The starting design is an 87-residue helical minibinder that rests mainly through helix 3 against strands and loops of its target, an FHA domain-containing protein from Streptomyces. All structures and changes in binding described here are computed predictions, not measurements.

Target sequence: MSRNHHFHLDRGDHSITVNVGPGRTGGIELLVDGKVIEYRREHGTGTTVLNGQLPDDPARAFVVRVHQPHLVRVKPGCTLELDGVELPMPERYTAF

Starting design: SSEEELARLIALLDAQTTKEGKLKVADQIVAVLEKAPLTKEVQKLFRKARGKITYFLKSNPELGRKHPQFPRKFAVLEAEFDAALAQ

The two are predicted to dock like this:
Amino acid sequence: MSRNHHFHLDRGDHSITVNVGPGRTGGIELLVDGKVIEYRREHGTGTTVLNGQLPDDPARAFVVRVHQPHLVRVKPGCTLELDGVELPMPERYTAF
Amino acid sequence: SSEEELARLIALLDAQTTKEGKLKVADQIVAVLEKAPLTKEVQKLFRKARGKITYFLKSNPELGRKHPQFPRKFAVLEAEFDAALAQ
Repeated sequence: MSRNHHFHLDRGDHSITVNVGPGRTGGIELLVDGKVIEYRREHGTGTTVLNGQLPDDPARAFVVRVHQPHLVRVKPGCTLELDGVELPMPERYTAF
Repeated sequence: SSEEELARLIALLDAQTTKEGKLKVADQIVAVLEKAPLTKEVQKLFRKARGKITYFLKSNPELGRKHPQFPRKFAVLEAEFDAALAQ
């Protein structure tokens, strides 16, 4: 069973994607418009903070927080902080 | 114009209900981008298309592995836009 998690949110003309790999060998990658802009190799339980920018004019800084619970049955979560607002980043499944 | 064609193809990409349809439209988008003028306006559409196609491939990793041409062509296109629009 796959333990990868894909969080995605569209904001205006931009996409923000966070991919969380399984277990201790996975990582967290942050993508803006399909380009990896930040990566964390290994992560434990707790909250991992990733910083990025949307390529607007002017550029718009954002913060992603990945919440990795210790309990196996509790799924990880992800939030986006942009323009002073914190939003959940839903886990999305592609219909293909 | 290239901009109008890209906008239509991006909308068509969103409308695809099969993996084969998504891949076919993604190929068409890349083909148009490879011939398009290297302008700021086209760069924005390139980024939008790259975001959608990359998310699709990452969400379907077997397809991502079978279609390595997309990240390679995207890297080339990004370099071309960066060079043409450098200030």

Along helix 3, binder Arg47, Arg50 and Thr54 meet the target's Asp33–Gly34 loop, while Tyr55 lies against target His8 and Arg92. Binder Lys48, Lys58 and Glu78 form salt bridges with target Asp13, Glu29 and Lys35, respectively, and binder Lys19, Lys22 and Phe56 gather around target Phe96. Each trial is compared with the parent sequence, the best design up to that point.

## Trial 1: position 38

Problem: What does L38K do in a binder loop?

Solution: The modelled interface improves, and the substitution is kept. Neither leucine nor lysine holds a contact with the target, so the effect is presumably indirect. Elsewhere, binder Tyr55 gains a hydrogen bond to the backbone of target Arg92.

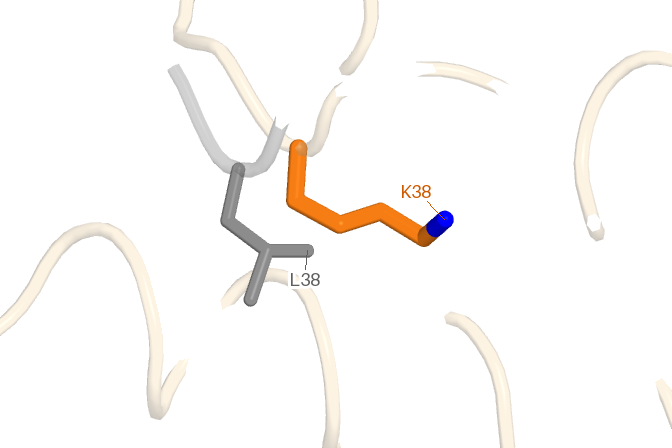
L38K, with no target residue near enough to draw; close-ups show old side chains in gray, new ones in orange and target residues in blue. Dashes in these pictures mark polar contacts in a single prediction; only those that persist from model to model count as bonds in the text.

## Trial 2: positions 51 and 55

Problem: How does helix 3 respond to G51I with Y55Q?

Solution: The modelled interface deteriorates sharply, and no reliable pose emerges. In the parent sequence, Gly51 grazes target His8, Ser15, Asp33 and Gly34, while Tyr55 supplies packing and hydrogen bonds to the target backbone. Crowding by isoleucine or loss of the ring could be responsible.

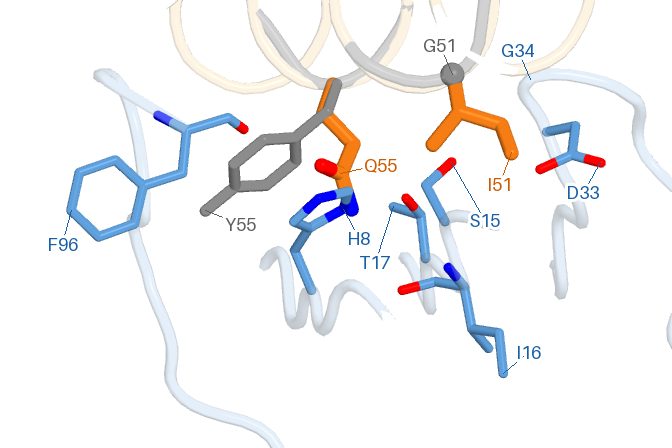
G51I and Y55Q overlaid on the parent pose, near target His8, Ser15, Thr17, Asp33 and Gly34.

## Trial 3: glutamine at 51

Problem: What happens with G51Q alone?

Solution: Again the modelled interface deteriorates greatly. The binder cannot be placed with confidence even with Tyr55 intact, which suggests that glycine's lack of a side chain lets the helix approach the target closely.

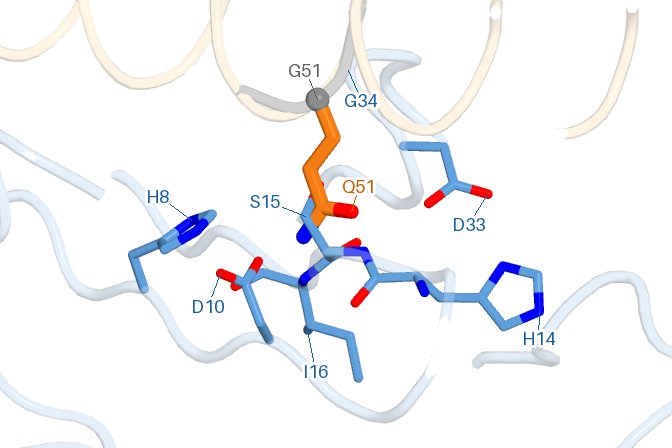
G51Q overlaid on the parent pose, among target His8, Ser15, Asp33 and Gly34.

## Trial 4: lysine at 51

Problem: And what of a positive charge there, G51K?

Solution: A large deterioration of the modelled interface follows, with no dependable pose. Lysine might in principle pair with nearby target Asp33, but space appears to matter more than charge.

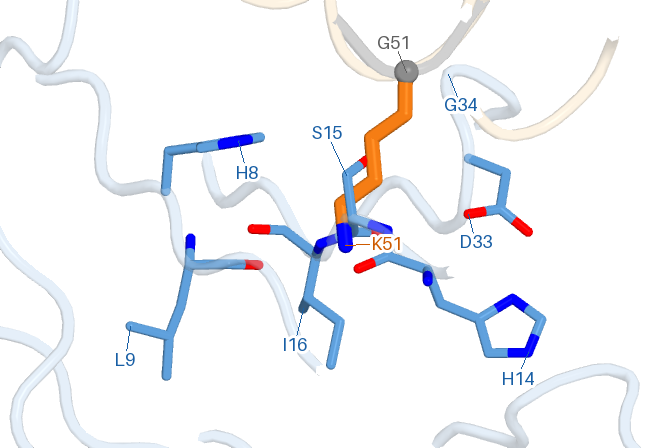
G51K overlaid on the parent pose, beside target His8, Ser15, Asp33 and Gly34.

## Trial 5: position 14

Problem: What comes of D14Y in helix 1?

Solution: The modelled interface deteriorates. Binder Asp14 only brushes target Phe96, and although tyrosine offers that ring an aromatic partner, the variant's placement is uncertain. So faint a contact does not explain the result.

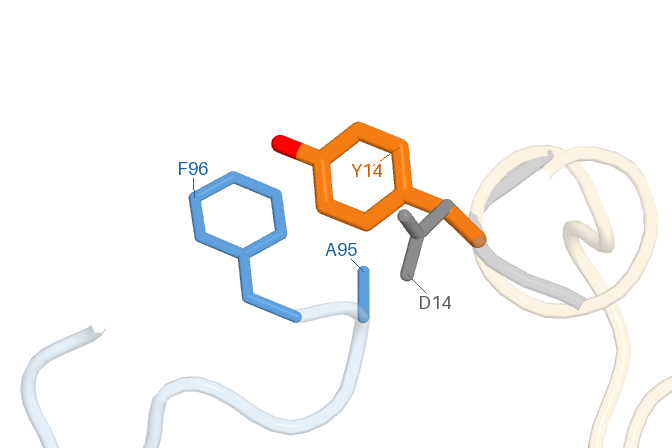
D14Y overlaid on the parent pose, near target Ala95 and Phe96.

## Trial 6: position 47

Problem: How does R47Y fare in helix 3?

Solution: The modelled interface is essentially unchanged, and arginine stays. Binder Arg47 lies against target Asp33 and Pro55, whereas tyrosine keeps only Asp33. A positive charge seems dispensable here, despite the acidic neighbour.

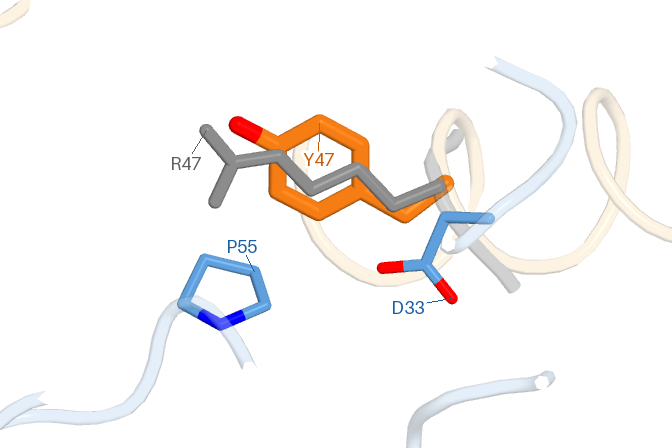
R47Y beside target Asp33 and Pro55.

## Trial 7: positions 51 and 56

Problem: What do two aspartates, G51D and F56D, do to helix 3?

Solution: The modelled interface deteriorates severely, leaving no trustworthy pose. Binder Phe56 had only skimmed target Thr94. The result fits crowding at position 51, although replacing a hydrophobic ring with a charge may also contribute.

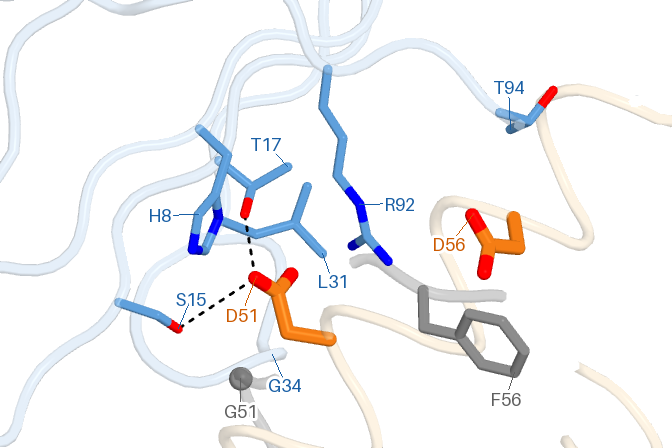
G51D and F56D with target His8, Ser15, Gly34, Arg92 and Thr94.

## Trial 8: positions 47 and 78

Problem: What if R47Y is combined with E78L in helix 5?

Solution: With this pair the modelled interface deteriorates greatly, and the pose becomes uncertain. Leucine cannot reproduce the salt bridge from binder Glu78 to target Lys35. Since R47Y alone is neutral, E78L is the likelier cause.

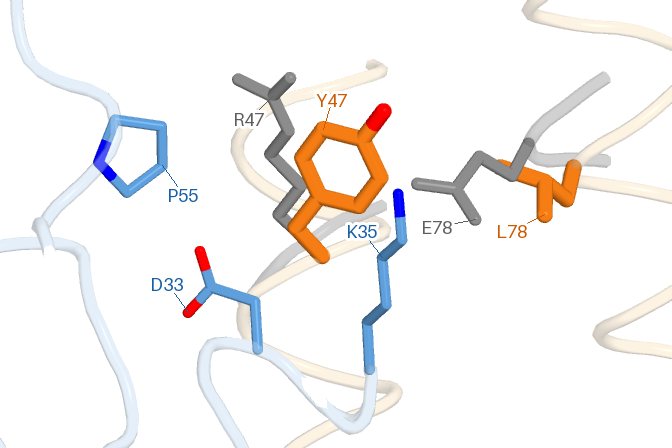
R47Y and E78L with target Asp33, Lys35 and Pro55.

## Trial 9: positions 52 and 78

Problem: What follows from K52A with E78D?

Solution: The modelled interface improves, and both enter the parent sequence. Alanine gives up binder Lys52's salt bridge to target Asp10. The shorter Asp78 keeps its bridge to target Lys35 but no longer packs against it, while binder Arg50 now does. Retaining the acid plausibly matters, but neither substitution can be credited alone.

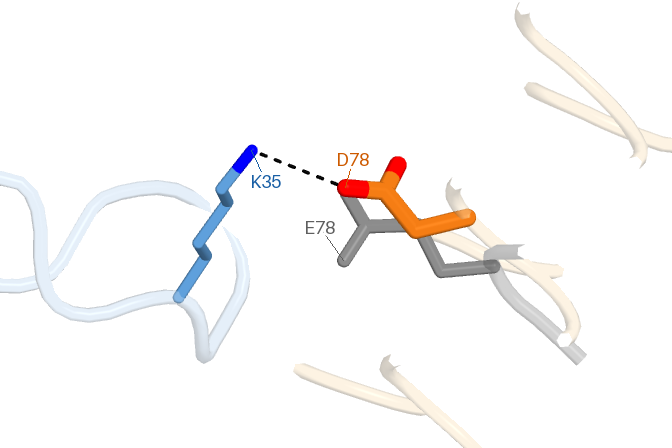
E78D beside target Lys35.

## Trial 10: positions 50 and 58

Problem: How does helix 3 take R50Y together with K58L?

Solution: There is a steep deterioration in the modelled interface, and no convincing pose. Binder Arg50 had hydrogen-bonded to the backbone of target Asp33 and lain along Asp33, Gly34 and Lys35; binder Lys58 had paired with target Glu29. Both are replaced at once, so their effects cannot be separated.

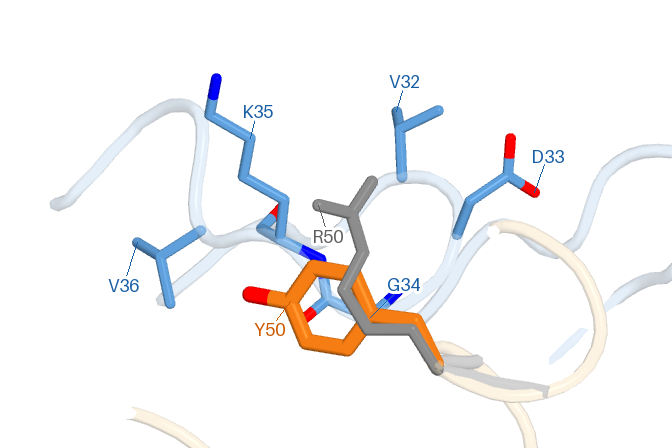
R50Y overlaid on the parent pose, along target Val32 to Val36.

## Trial 11: position 59

Problem: What is the effect of S59L, late in helix 3?

Solution: The modelled interface improves, so leucine is carried forward. Serine meets only target Thr94, whereas leucine also reaches His6, Arg92 and Ala95. The larger nonpolar side chain probably fills space between a target strand and its terminal loop.

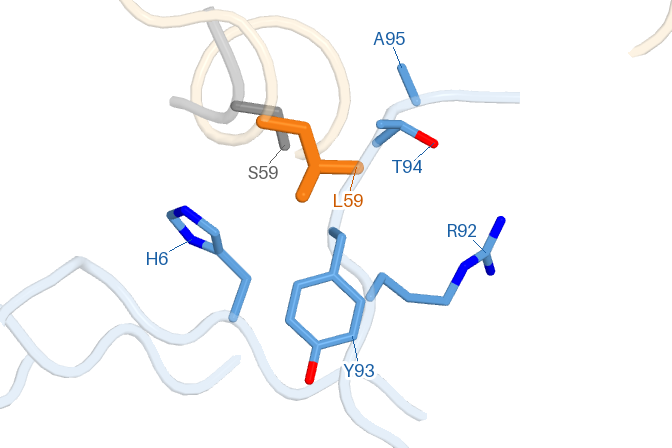
S59L among target His6, Arg92, Thr94 and Ala95.

## Trial 12: positions 47 and 58

Problem: What happens when R47Y accompanies K58M?

Solution: The modelled interface deteriorates sharply. Tyrosine preserves the contacts with target Asp33 and Pro55, while methionine trades the salt bridge with target Glu29 for packing against Leu31. Binder Leu59 also loses target Arg92. The earlier neutrality of R47Y points to methionine, or the combination, unsettling this end of the helix.

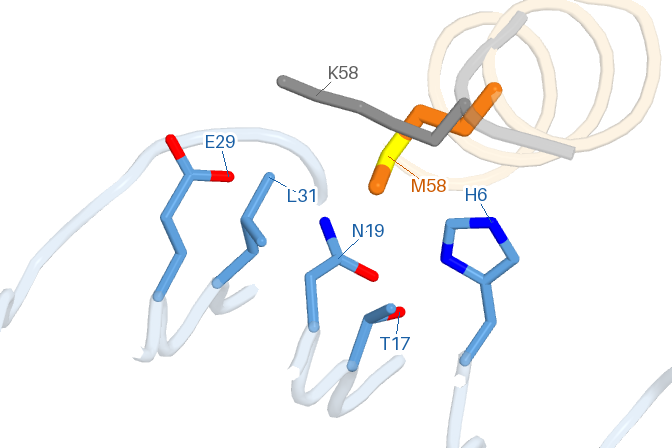
K58M near target His6, Glu29 and Leu31.

## Trial 13: threonine at 58

Problem: What does K58T do on its own?

Solution: Here the modelled interface improves, and threonine is retained. It too gives up target Glu29, resting instead against His6, and binder Lys40 gains a salt bridge to target Asp57. Losing Glu29 therefore seems insufficient to explain trials 10 and 12; a compact side chain may simply fit better.

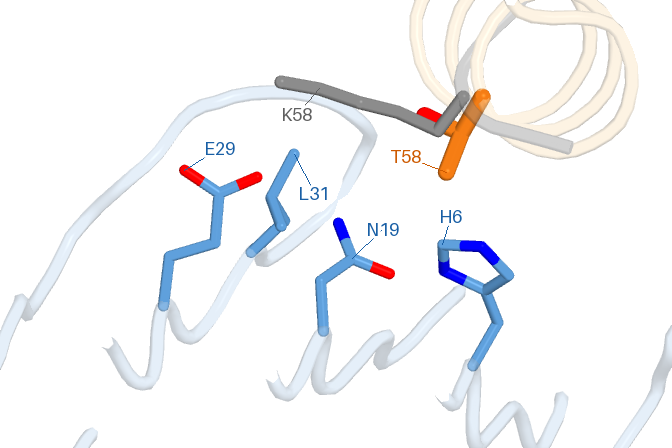
K58T with target His6, Asn19, Glu29 and Leu31.

## Trial 14: position 50

Problem: What results from exchanging one basic residue for another in R50K?

Solution: The modelled interface deteriorates greatly, with no reliable placement of the binder. Charge alone appears inadequate: arginine's flat guanidinium group probably provides a reach and hydrogen-bond geometry at the target's Asp33 backbone that lysine cannot match.

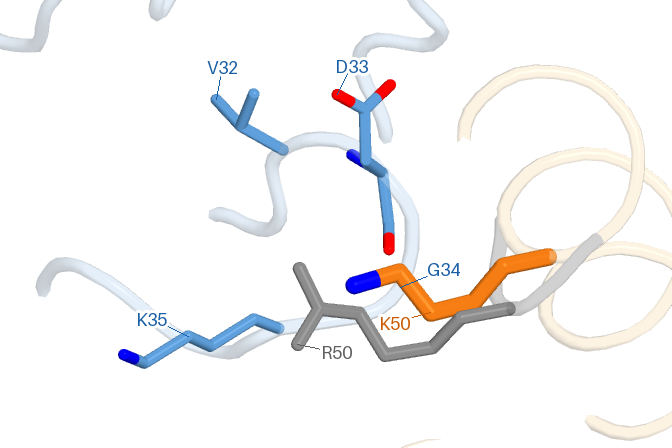
R50K beside target Val32, Asp33, Gly34 and Lys35.

## Trial 15: positions 17 and 54

Problem: How do T17V in a binder loop and T54H in helix 3 fare together?

Solution: The modelled interface deteriorates. Binder position 17 still only grazes target Phe96, and histidine adds target Leu31 to the Gly34 contact. However, binder Lys40 loses its salt bridge and Tyr55 loses target Thr17. Extra bulk at 54 may shift the helix, though this trial does not isolate it.

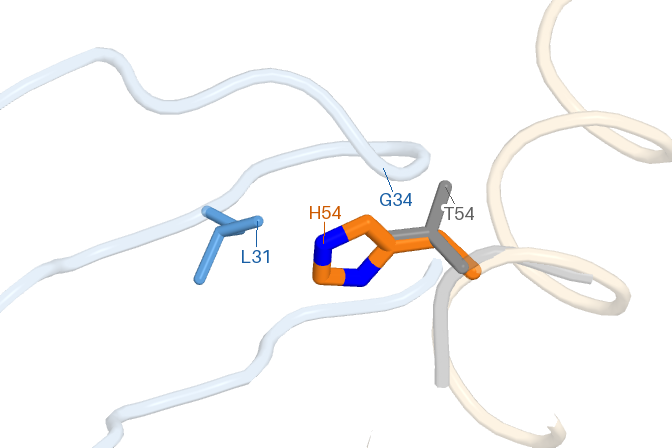
T54H against target Leu31 and Gly34.

## Trial 16: positions 54 and 55

Problem: What about the adjacent substitutions T54W and Y55R?

Solution: The modelled interface deteriorates severely. Tryptophan, like histidine, reaches target Leu31 as well as Gly34. Arginine hydrogen-bonds to target His8 but brings its charge close to target Arg92, where tyrosine had packed. Binder Gly51 loses a backbone hydrogen bond with target Asp33, and the Lys40 bridge goes too. Both repulsion and crowding are plausible.

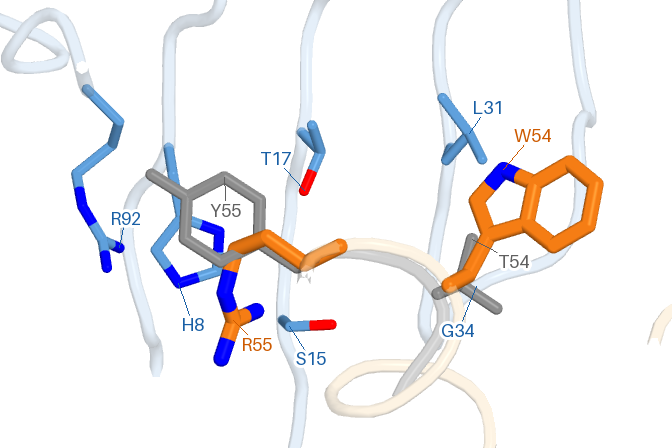
T54W and Y55R with target His8, Leu31, Gly34 and Arg92.

## Trial 17: positions 18 and 55

Problem: What do T18Y in a binder loop and Y55L in helix 3 bring?

Solution: The modelled interface improves, and both are kept. Binder position 18 loses its faint touch on target Phe96, and Leu55 keeps target His8 while releasing Thr17 and Arg92. Binder Leu59 gains a backbone hydrogen bond with target Ala95, and binder Pro61 meets target Thr94. Meanwhile binder Lys19 and Phe56 leave Phe96, and the Lys40 bridge disappears. The target's tail may settle more favorably, but the credit belongs to the pair.

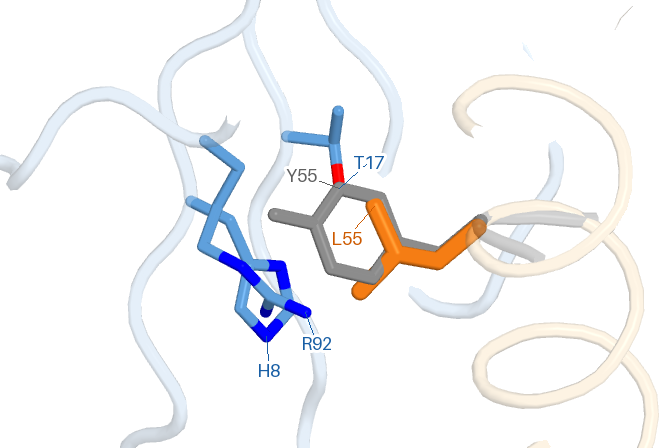
Y55L near target His8, Thr17 and Arg92.

## The resulting design

The best design overall carries T18Y, L38K, K52A, Y55L, K58T, S59L and E78D. Its modelled interface is greatly improved over the start and is predicted with confidence.

Final design: SSEEELARLIALLDAQTYKEGKLKVADQIVAVLEKAPKTKEVQKLFRKARGAITLFLTLNPELGRKHPQFPRKFAVLDAEFDAALAQ

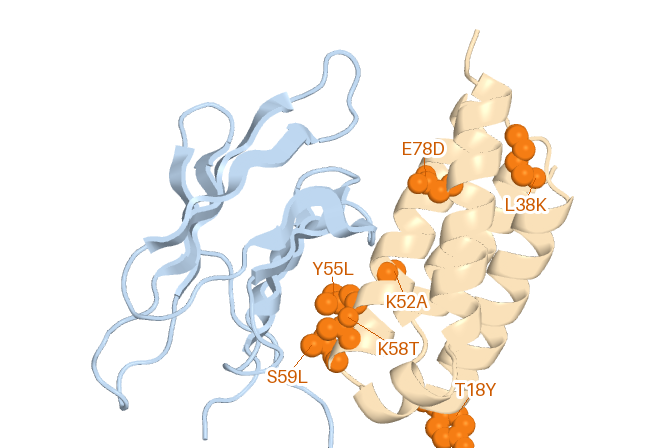
The final complex, with the target in pale blue, the binder in pale orange and side chains that differ from the start as orange spheres.

What, then, does this target want? The predictions favor a helix lying close to its Asp33–Gly34 loop, with binder Gly51 leaving room, Arg50 hydrogen-bonding to the backbone and a modest Thr54 alongside. Binder position 47 provides packing, apparently without needing a charge, while an acid at 78 pairs with target Lys35. Further along, they favor an uncharged, hydrophobic side chain at 55 against target His8, compact threonine at 58 against His6, and leucine at 59 between His6 and the target's tail.

They disfavor every side chain tried at 51, and even lysine in place of Arg50. On the less direct evidence of paired substitutions, they also argue against bulk at 54, glutamine or arginine at 55, leucine or methionine at 58, and removing the acid at 78.